User: The target is a MerR family DNA-binding transcriptional regulator from Actinopolymorpha, or possibly one domain of it: MNSYSSGQAADRSGFSIDTLRYYERIGLLKGINRTESGQRRFTDEDVTWLRLLRCMRDTEMPLAEMRRYADLHRAGPARLVERLALLEEHGRRVEHRLAHLQSCWTVIQDEIQTAAEAEQPVS

The starting binder is an antibody Fv: VH: QVHLVQSGAEVKKPGASVKVSCKASGYTFTDDEMHWVRQAPGQRLEWMGWIHLAIGFTRYSQKFQDRVTITRDTSASTAYMELSSLRSEDTAVYYCALAIYDDDGFTEVIWGQGTMVTVSS VL: DIVMTQSPDSLAVSLGERATINCKSSQNLVDPDSGKNYLAWYQQKPGQPPKLLFYWASTRASGVPDRFSGSGSGTDFTLTISSLQAEDVAVYYCHQTLSEPSTFGGGTKVEIK

A model of the two together, with the target as the first chain:
């Protein structure tokens, strides 16, 4: 079982050390081990959890939903249906955003083609 | 630009409650913290507690924990602090303070103008 | 609770002279993970809310004039005004945010001599 410093956990998750401290304060992280000097020590499981939180943030999951997910996850198997419902609702928002981005890219591709045709010399 | 506007001065009798509002303009409640701090005449600032504006999670100073309630209404961009069982020593200016964070941590704090609460018999 | 002690309680300084305000904490304010000192300085003028001058001991807040500087680490911190201006008459507070409850110093009133 690997043990990670706050700097290593930050590098592996894309969060700052300050964000890790903040997430602990607001209950997105719990049960983080400490050294005798008070430094945080993260497990492999903690880093896996942080990578999930990173993805949730990158897909614009509201922090309130992330906190609710964290609470449900800690509550264990009895709350699995609720955890899945929360993730599925977010997943539908992500799917909608992906479809929208694809549509926008098609419009941009058409504009690129139009601009490229306008630049070509007419012989 | 974020601007905090607090409700007006209040005069209360001992044993009553007061609810001070703090409306944020130019700001949609997100991942930031709203703190409440008071200052009795001629005394130092005293932290009372905070609320996470997105989550609704609260932390209170142990001194006030049994008398203070901090809430927010995200649709109105307004936070509230209610202090019950008022005593004369609760006479103070009450401030809201918005602590703003980004992915790299704390960036700034914005203060409301303060609300004078006078408790007298 | 972390006790914050400021000195002096009041300070009279001639215009253009240096003002030095000290703050001591009852506990080390360095976060062992980040190495940052969780100490802020505030300026408060009569009838106004506090204004943030520095956070993390020496990081200047936006709009704070260059004549102000924050320094120190651990338990001992200093706010310096290198050349006092008339608009600098105020009460100055240190504030620790390392642990809850966050706590303020007793303040240092700066006046023109």
């Amino acid at each position: 079982m690997n043990s990670y410093s706050s700097g290593q956990a930050a590098d592996r998750s894309g969060f700052s050390i300050d964000t890790l401290r903040y997430y602990e304060r607001i209950g997105l992280l719990k049960g983080i081990n400490r050294t005798e000097s008070g430094q945080r020590r993260f497990t492999d499981e903690d880093v896996t959890w942080l990578r999930l939180l990173r993805c949730m943030r990158d897909t614009e999951m509201p922090l309130a939903e992330m906190r609710r997910y964290a609470d449900l996850h800690r509550a264990g198997p009895a709350r699995l249906v609720e955890r899945l419902a929360l993730l599925e609702e977010h997943g539908r928002r992500v799917e909608h955003r992906l479809a929208h981005l694809q549509s926008c890219w098609t419009v941009i591709q058409d504009e690129i083609q139009t601009a490229a045709e306008a630049e070509q010399p007419v012989s | 630009q974020v601007h905090l506007v607090q409700s007006g001065a209040e005069v209360k009798k001992p044993g009553a409650s007061v609810k001070v509002s703090c409306k944020a303009s130019g700001y949609t409640f997100t991942d930031d913290e709203m703190h409440w701090v008071r200052q009795a005449p001629g005394q130092r600032l005293e932290w009372m507690g905070w609320i996470h504006l997105a989550i609704g999670f609260t932390r209170y100073s142990q001194k006030f924990q049994d008398r203070v309630t901090i809430t927010r209404d995200t649709s109105a961009s307004t936070a509230y602090m209610e202090l019950s069982s008022l005593r004369s020593e609760d006479t103070a200016v009450y401030y809201c303070a918005l602590a703003i964070y980004d992915d790299d941590g704390f960036t700034e704090v914005i203060w409301g103008q303060g609300t004078m609460v006078t408790v007298s018999s | 609770d972390i006790v914050m002690t400021q000195s002096p309680d009041s300070l009279a300084v001639s215009l253009g002279e240096r003002a030095t305000i000290n703050c001591k904490s009852s506990q080390n304010l360095v976060d062992p993970d980040s190495g940052k000192n969780y100490l802020a300085w505030y300026q408060q003028k009569p009838g106004q809310p506090p204004k943030l001058l520095f956070y993390w001991a020496s990081t200047r807040a936006s709009g704070v004039p260059d004549r102000f500087s924050g320094s120190g680490s651990g338990t001992d911190f200093t706010l310096t005004i290198s050349s006092l201006q008339a608009e600098d008459v105020a009460v100055y507070y240190c504030h620790q945010t390392l642990s809850e409850p966050s706590t303020f110093g007793g303040g240092t009133k700066v006046e023109i001599k």

Where do they meet?

Model: The modelled site includes the target's mostly helical stretch from S16 to I26, a strand at G38, Q39 and R40, and the helical residues S6, L63, A64 and R67. Numbering is sequential along each chain, including the antibody's. All structures and binding effects here are computed predictions, and experiments might show something different.

User: The first trial is light-chain D33E/L98F. D33, in CDR-L1, forms a salt bridge with target R40, hydrogen-bonds to S6 and the R40 backbone, and lies against Q39. In CDR-L3, the L98 backbone hydrogen-bonds to target R21. Verdict?

Model: Strongly detrimental, by prediction. The variant has no reliable pose, so its contacts are unknown. The longer glutamate may not fit where aspartate does, but the two mutations can't be separated here. The starting sequence remains the working design.

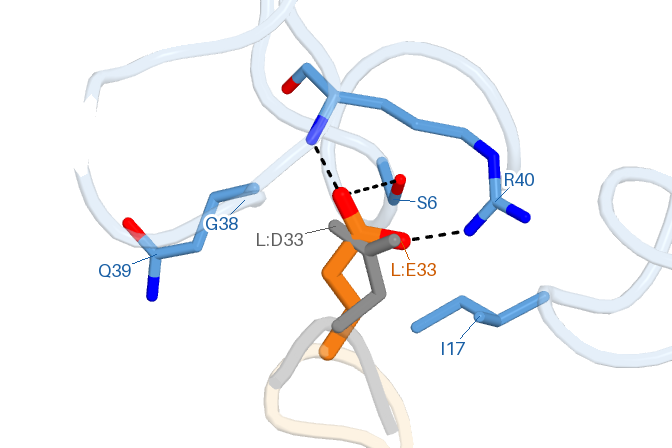
Light-chain D33E beside target S6, Q39 and R40, with the old side chain gray, the new one orange and target residues blue. Each close-up shows one of several predicted models, with close polar atoms joined by dashes; the text counts only contacts that most of the models share.

User: Heavy-chain E33, in CDR-H1, pairs with target R25 and rests against Y22. Heavy-chain D104, in CDR-H3, only grazes target S16, D18 and T19. Is binding gained or reduced with E33N/D104R?

Model: Predicted binding is reduced, and the pair is dropped. N33 hydrogen-bonds to target Y22, and R104 makes a backbone hydrogen bond to target S16. Contacts also shift elsewhere, but the gains probably fail to make up for the lost salt bridge to R25.

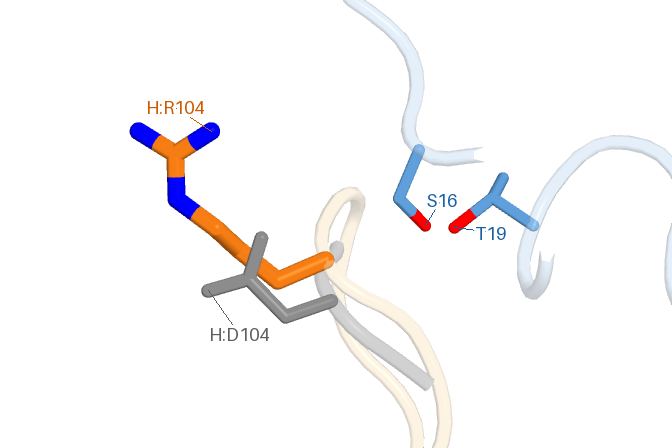
Heavy-chain D104R with target S16 and T19.

User: Heavy-chain A54, in CDR-H2, just reaches target L63 and A64. What happens to binding when the binder carries A54W?

Model: It is predicted to deteriorate sharply, so alanine stays. The complex can't be modelled with confidence. A plausible reason is that tryptophan's large ring has no room so close to the target helix.

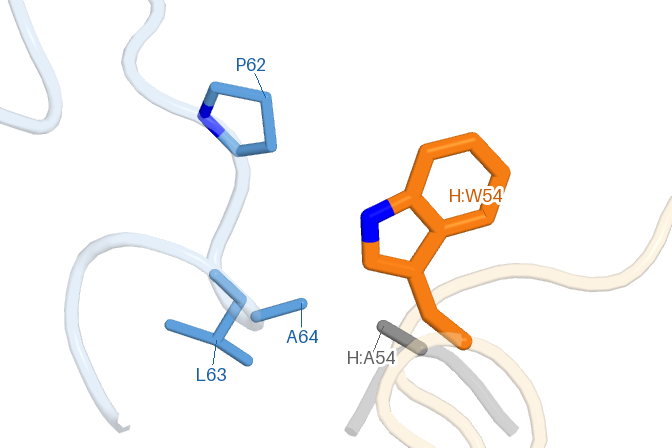
Heavy-chain A54W near target P62, L63 and A64.

User: Light-chain P32, in CDR-L1, sits against target G38 and Q39, with a backbone hydrogen bond to Q39. What does P32Q do to affinity?

Model: It reduces predicted affinity and is not kept. Q32 still touches target Q39 but loses the hydrogen bond and the G38 contact, while heavy-chain H52 loses its packing with target L63. Proline's rigid ring may shape the loop to match the target strand.

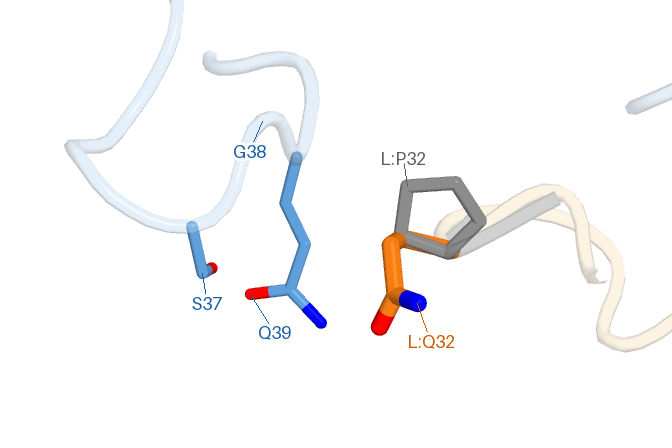
Light-chain P32Q with target S37, G38 and Q39.

User: Heavy-chain D104G changes the residue skimming target S16, D18 and T19, and light-chain D33P changes the one bonded to target S6 and R40. If we introduce both, should we expect the binder to improve?

Model: No, expect a steep decline, and the working design stands. No dependable pose emerges. Proline can't supply aspartate's charge or side-chain hydrogen bonds, and glycine may loosen CDR-H3, so either could contribute.

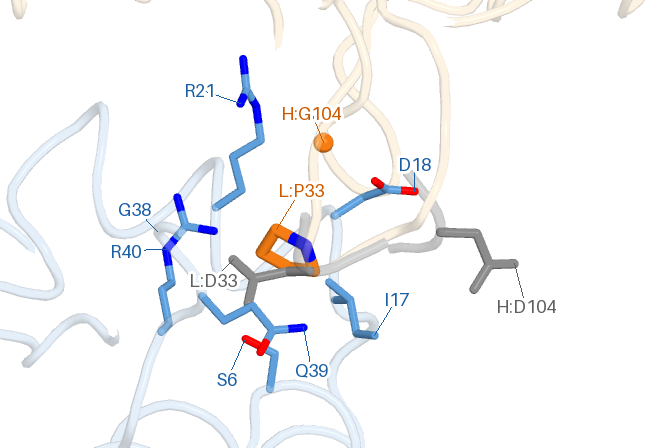
Light-chain D33P and heavy-chain D104G, laid onto the working design's pose, near target S6, D18, R21 and R40.

User: In CDR-H3, heavy-chain Y101 has only a glancing contact with target R25, as D104 does with target S16, D18 and T19. Verdict on Y101I/D104N?

Model: Beneficial in the predictions, and both mutations enter the working design. I101 packs against target Y22, while N104 just brushes target D18. Heavy-chain E33 gives up its packing with Y22, and heavy-chain H52 its packing with target I26 and L63. The new hydrophobic contact may help, as may removing a negative charge near D18, but neither mutation can be credited alone.

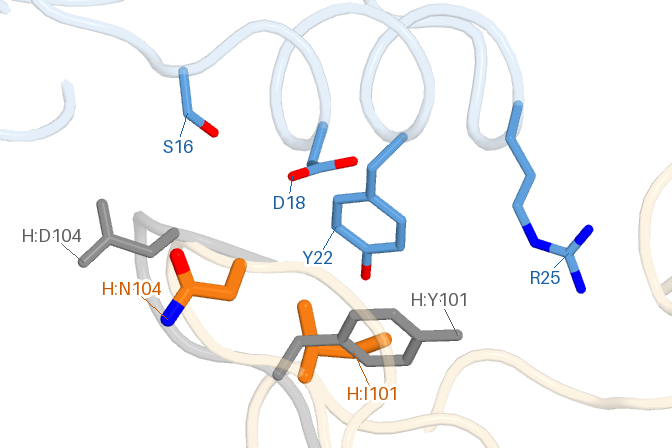
Heavy-chain Y101I/D104N with target S16, D18, Y22 and R25.

User: Heavy-chain D103, in CDR-H3, now has a backbone hydrogen bond to target S16, and light-chain Y38, in CDR-L1, leans on target R21. Is binding gained or reduced with heavy-chain D103S plus light-chain Y38G?

Model: Greatly reduced, the model predicts, so neither is adopted. The binder's placement is too uncertain to read contacts. Glycine removes the ring that supports R21, and serine removes a negative charge facing an arginine-rich site. Both losses could matter.

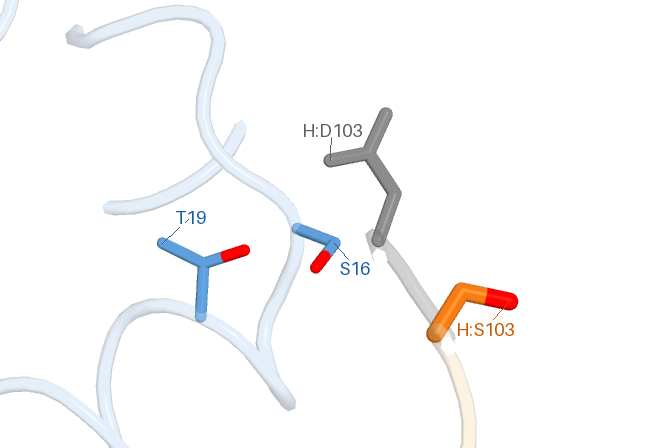
Heavy-chain D103S beside target S16 and T19.

User: Light-chain L98 holds target R21 through a backbone hydrogen bond. What happens to binding with L98G?

Model: Predicted binding stays about level, and the working design keeps leucine. G98 makes only faint contact with R21, which suggests that the leucine side chain contributes little.

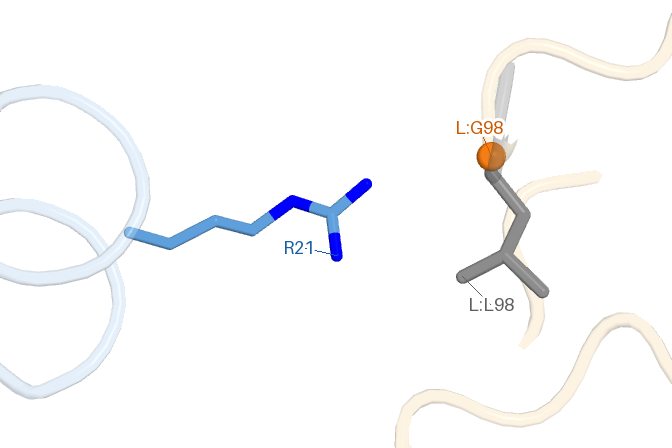
Light-chain L98G next to target R21.

User: Heavy-chain D103 has its backbone bond to target S16, and light-chain E100, in CDR-L3, has a salt bridge to target R25. What does heavy-chain D103K with light-chain E100L do to affinity?

Model: It cuts computed affinity severely, and the pair is set aside. K103 keeps the backbone bond, and light-chain T97 regains one to target R21, but L100 has no stable contact. The cause may be the lost salt bridge, the charge reversal at heavy-chain 103, or both.

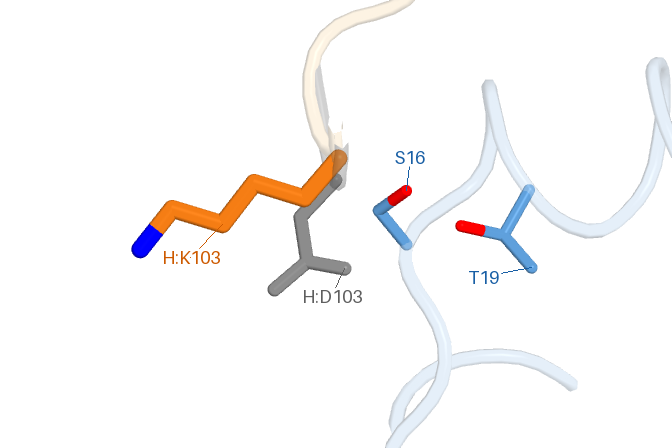
Heavy-chain D103K with target S16 and T19.

User: Light-chain P32 still lies along target G38 and Q39, with its backbone bond to Q39. Should we expect improvement from P32F?

Model: No, expect a decline, so proline stays. F32 only skims target S37 and Q39. Both a polar and an aromatic replacement lose the close fit, which points to proline's compact shape as the likely advantage.

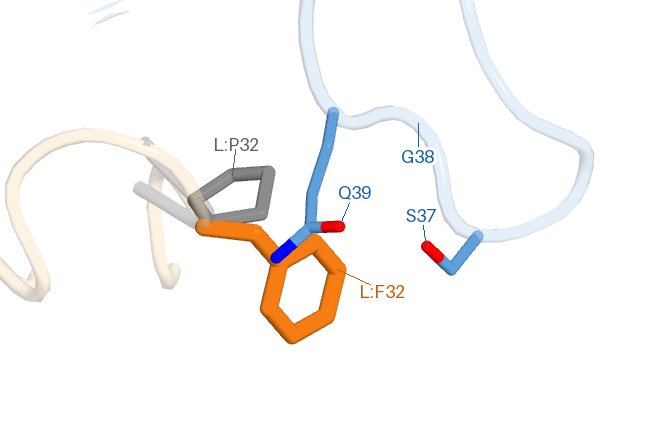
Light-chain P32F near target S37, G38 and Q39.

User: Light-chain L98V puts a shorter, beta-branched residue where the backbone bonds to target R21. Verdict?

Model: Neutral, as modelled, and the working design is unchanged. V98 keeps that hydrogen bond. Like the glycine result, this fits a position where the side chain matters little.

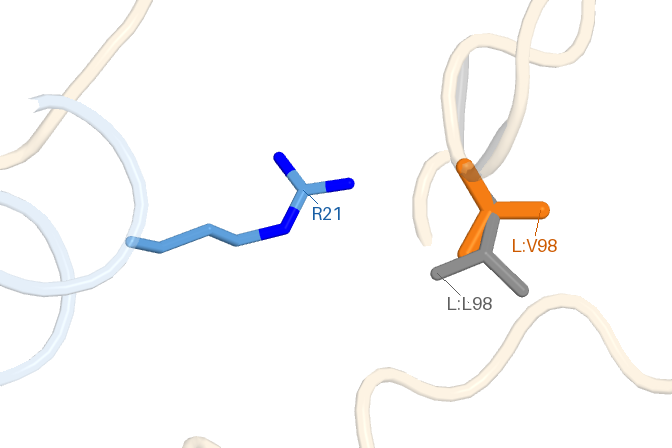
Light-chain L98V beside target R21.

User: Heavy-chain E33 pairs with target R25, while light-chain S34, in CDR-L1, lightly touches target I17 and D18. Is binding gained or reduced with heavy-chain E33Q plus light-chain S34N?

Model: Predicted binding is much reduced, and neither is carried forward. There is no trustworthy pose to inspect. Neutralizing R25's partner is a likely cause, though this trial alone can't exclude an effect of the asparagine.

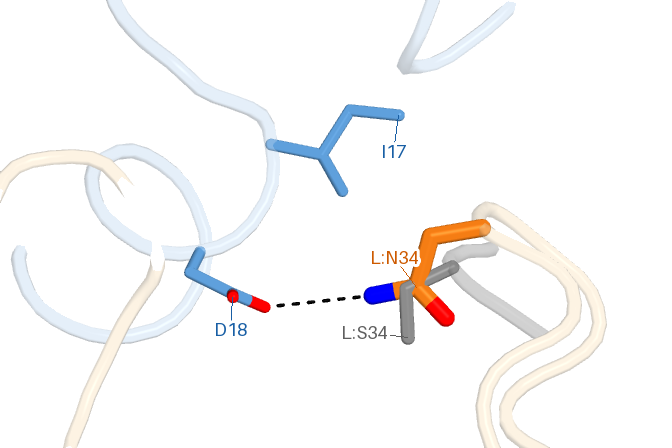
Light-chain S34N with target I17 and D18.

User: Heavy-chain I55, in CDR-H2, nestles among target I26, L63 and R67. What happens to binding when the binder carries I55R?

Model: It is expected to deteriorate badly, so isoleucine is retained. The model finds no convincing arrangement for the complex. Arginine would bring a long, charged side chain into a hydrophobic patch beside the positive R67, which probably explains the loss.

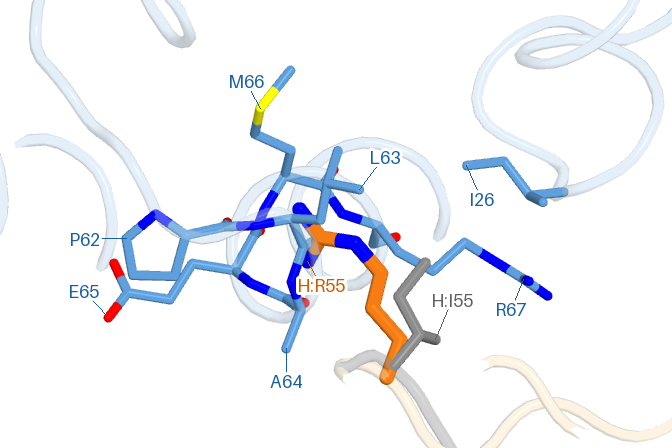
Heavy-chain I55R, laid onto the working design's pose, among target I26, L63, A64 and R67.

User: Heavy-chain F57, also in CDR-H2, rests on target R67. What does F57Q do to affinity?

Model: It raises predicted affinity and joins the working design. Q57 packs against target I26 and hydrogen-bonds to R67. A slimmer, more flexible side chain may settle against I26 more easily than the phenyl ring can.

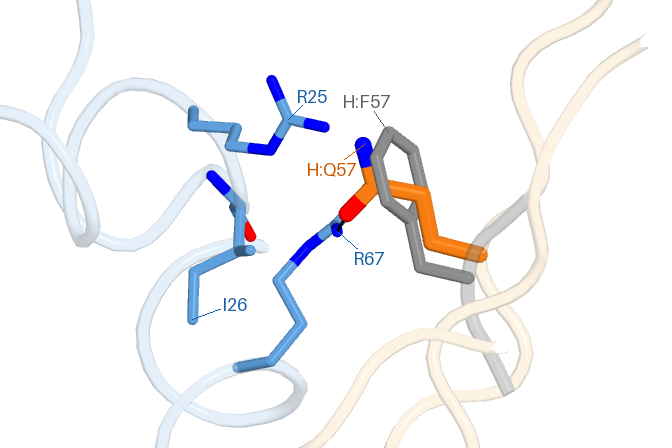
Heavy-chain F57Q with target R25, I26 and R67.

User: Heavy-chain D103 has its backbone bond to target S16. Light-chain D33 contacts target S6, Q39 and R40, including the salt bridge to R40. If we introduce heavy-chain D103N and light-chain D33N, should we expect improvement?

Model: No, expect a large decline, and both aspartates stay. The asparagines preserve the hydrogen bonds and packing, and light-chain Y38 and T97 even gain bonds to target D18 and R21, respectively. However, the R40 salt bridge disappears. With shape so little altered, lost negative charge is the likely cause, though each position's share is unknown.

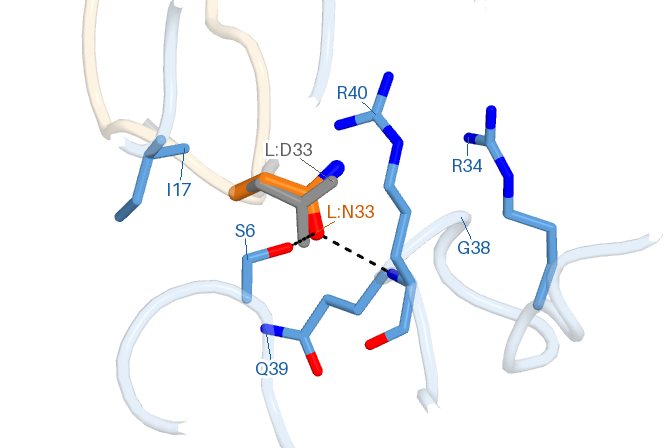
Light-chain D33N near target S6, Q39 and R40.

User: Heavy-chain Q57 lies against target I26 and hydrogen-bonds to R67. Verdict on Q57L?

Model: Neutral by prediction, so glutamine remains. L57 keeps the I26 contact without the hydrogen bond. That suggests the fit against I26 matters more than the bond to R67.

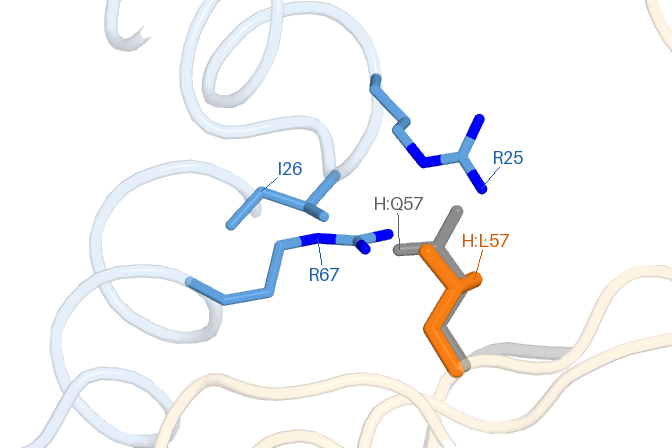
Heavy-chain Q57L beside target R25, I26 and R67.

User: Heavy-chain E33 still forms its salt bridge with target R25. Is binding gained or reduced with E33Q alone?

Model: Sharply reduced in the model, so glutamate stays. Q33 only grazes target Y22, R25 and I26. Light-chain E100 also loses its salt bridge to R25, heavy-chain Q57 its bond to target R67, and heavy-chain F106 its packing with Y22. The charge appears to hold this region together, and its loss could suffice to explain the earlier result with light-chain S34N.

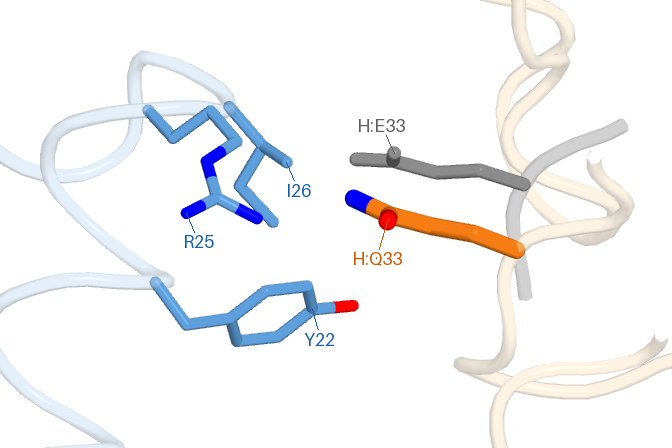
Heavy-chain E33Q with target Y22, R25 and I26.

User: Which design comes out best overall?

Model: The one carrying heavy-chain F57Q/Y101I/D104N, with the light chain unchanged: VH: QVHLVQSGAEVKKPGASVKVSCKASGYTFTDDEMHWVRQAPGQRLEWMGWIHLAIGQTRYSQKFQDRVTITRDTSASTAYMELSSLRSEDTAVYYCALAIIDDNGFTEVIWGQGTMVTVSS VL: DIVMTQSPDSLAVSLGERATINCKSSQNLVDPDSGKNYLAWYQQKPGQPPKLLFYWASTRASGVPDRFSGSGSGTDFTLTISSLQAEDVAVYYCHQTLSEPSTFGGGTKVEIK

Its predicted binding is far better than that of the starting design, though confidence in the modelled interface is only moderate.

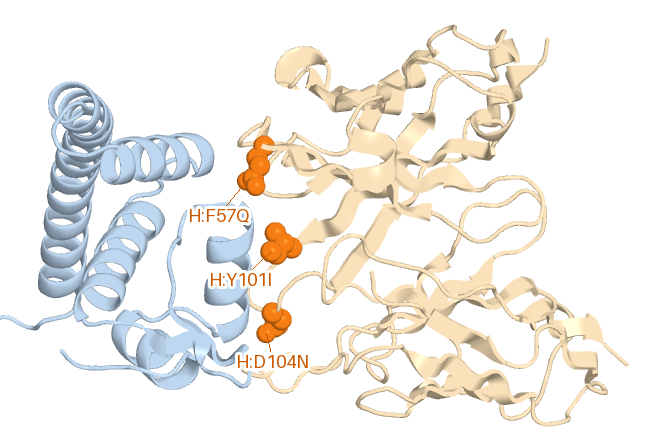
The whole final complex, with the target pale blue, the binder pale orange and the side chains that differ from the start as orange spheres.

User: What does this target want from a binder?

Model: The predictions favor acidic side chains facing the target's arginines. The clearest case is heavy-chain E33 at target R25, where even glutamine is costly. Light-chain D33 at target R40, light-chain E100 at R25 and heavy-chain D103 near target S16 also look worth keeping, although that evidence comes from paired mutations, as it does for light-chain Y38 against target R21. Light-chain D31 and K36 form salt bridges with target R21 and D18, respectively, but no trial varies them.

Around those charges, the predictions favor modest side chains that fit closely: isoleucine at heavy-chain 55 against target I26 and L63, glutamine or leucine at heavy-chain 57 against I26, and proline at light-chain 32 along the target strand. Heavy-chain I101 against target Y22 and neutral N104 near target D18 are favored as a pair. Light-chain 98 tolerates glycine or valine.

They disfavor neutralizing the acids that pair with target arginines, replacing light-chain P32 with a larger residue, adding a bulky ring at heavy-chain 54, or placing a positive charge at heavy-chain 55.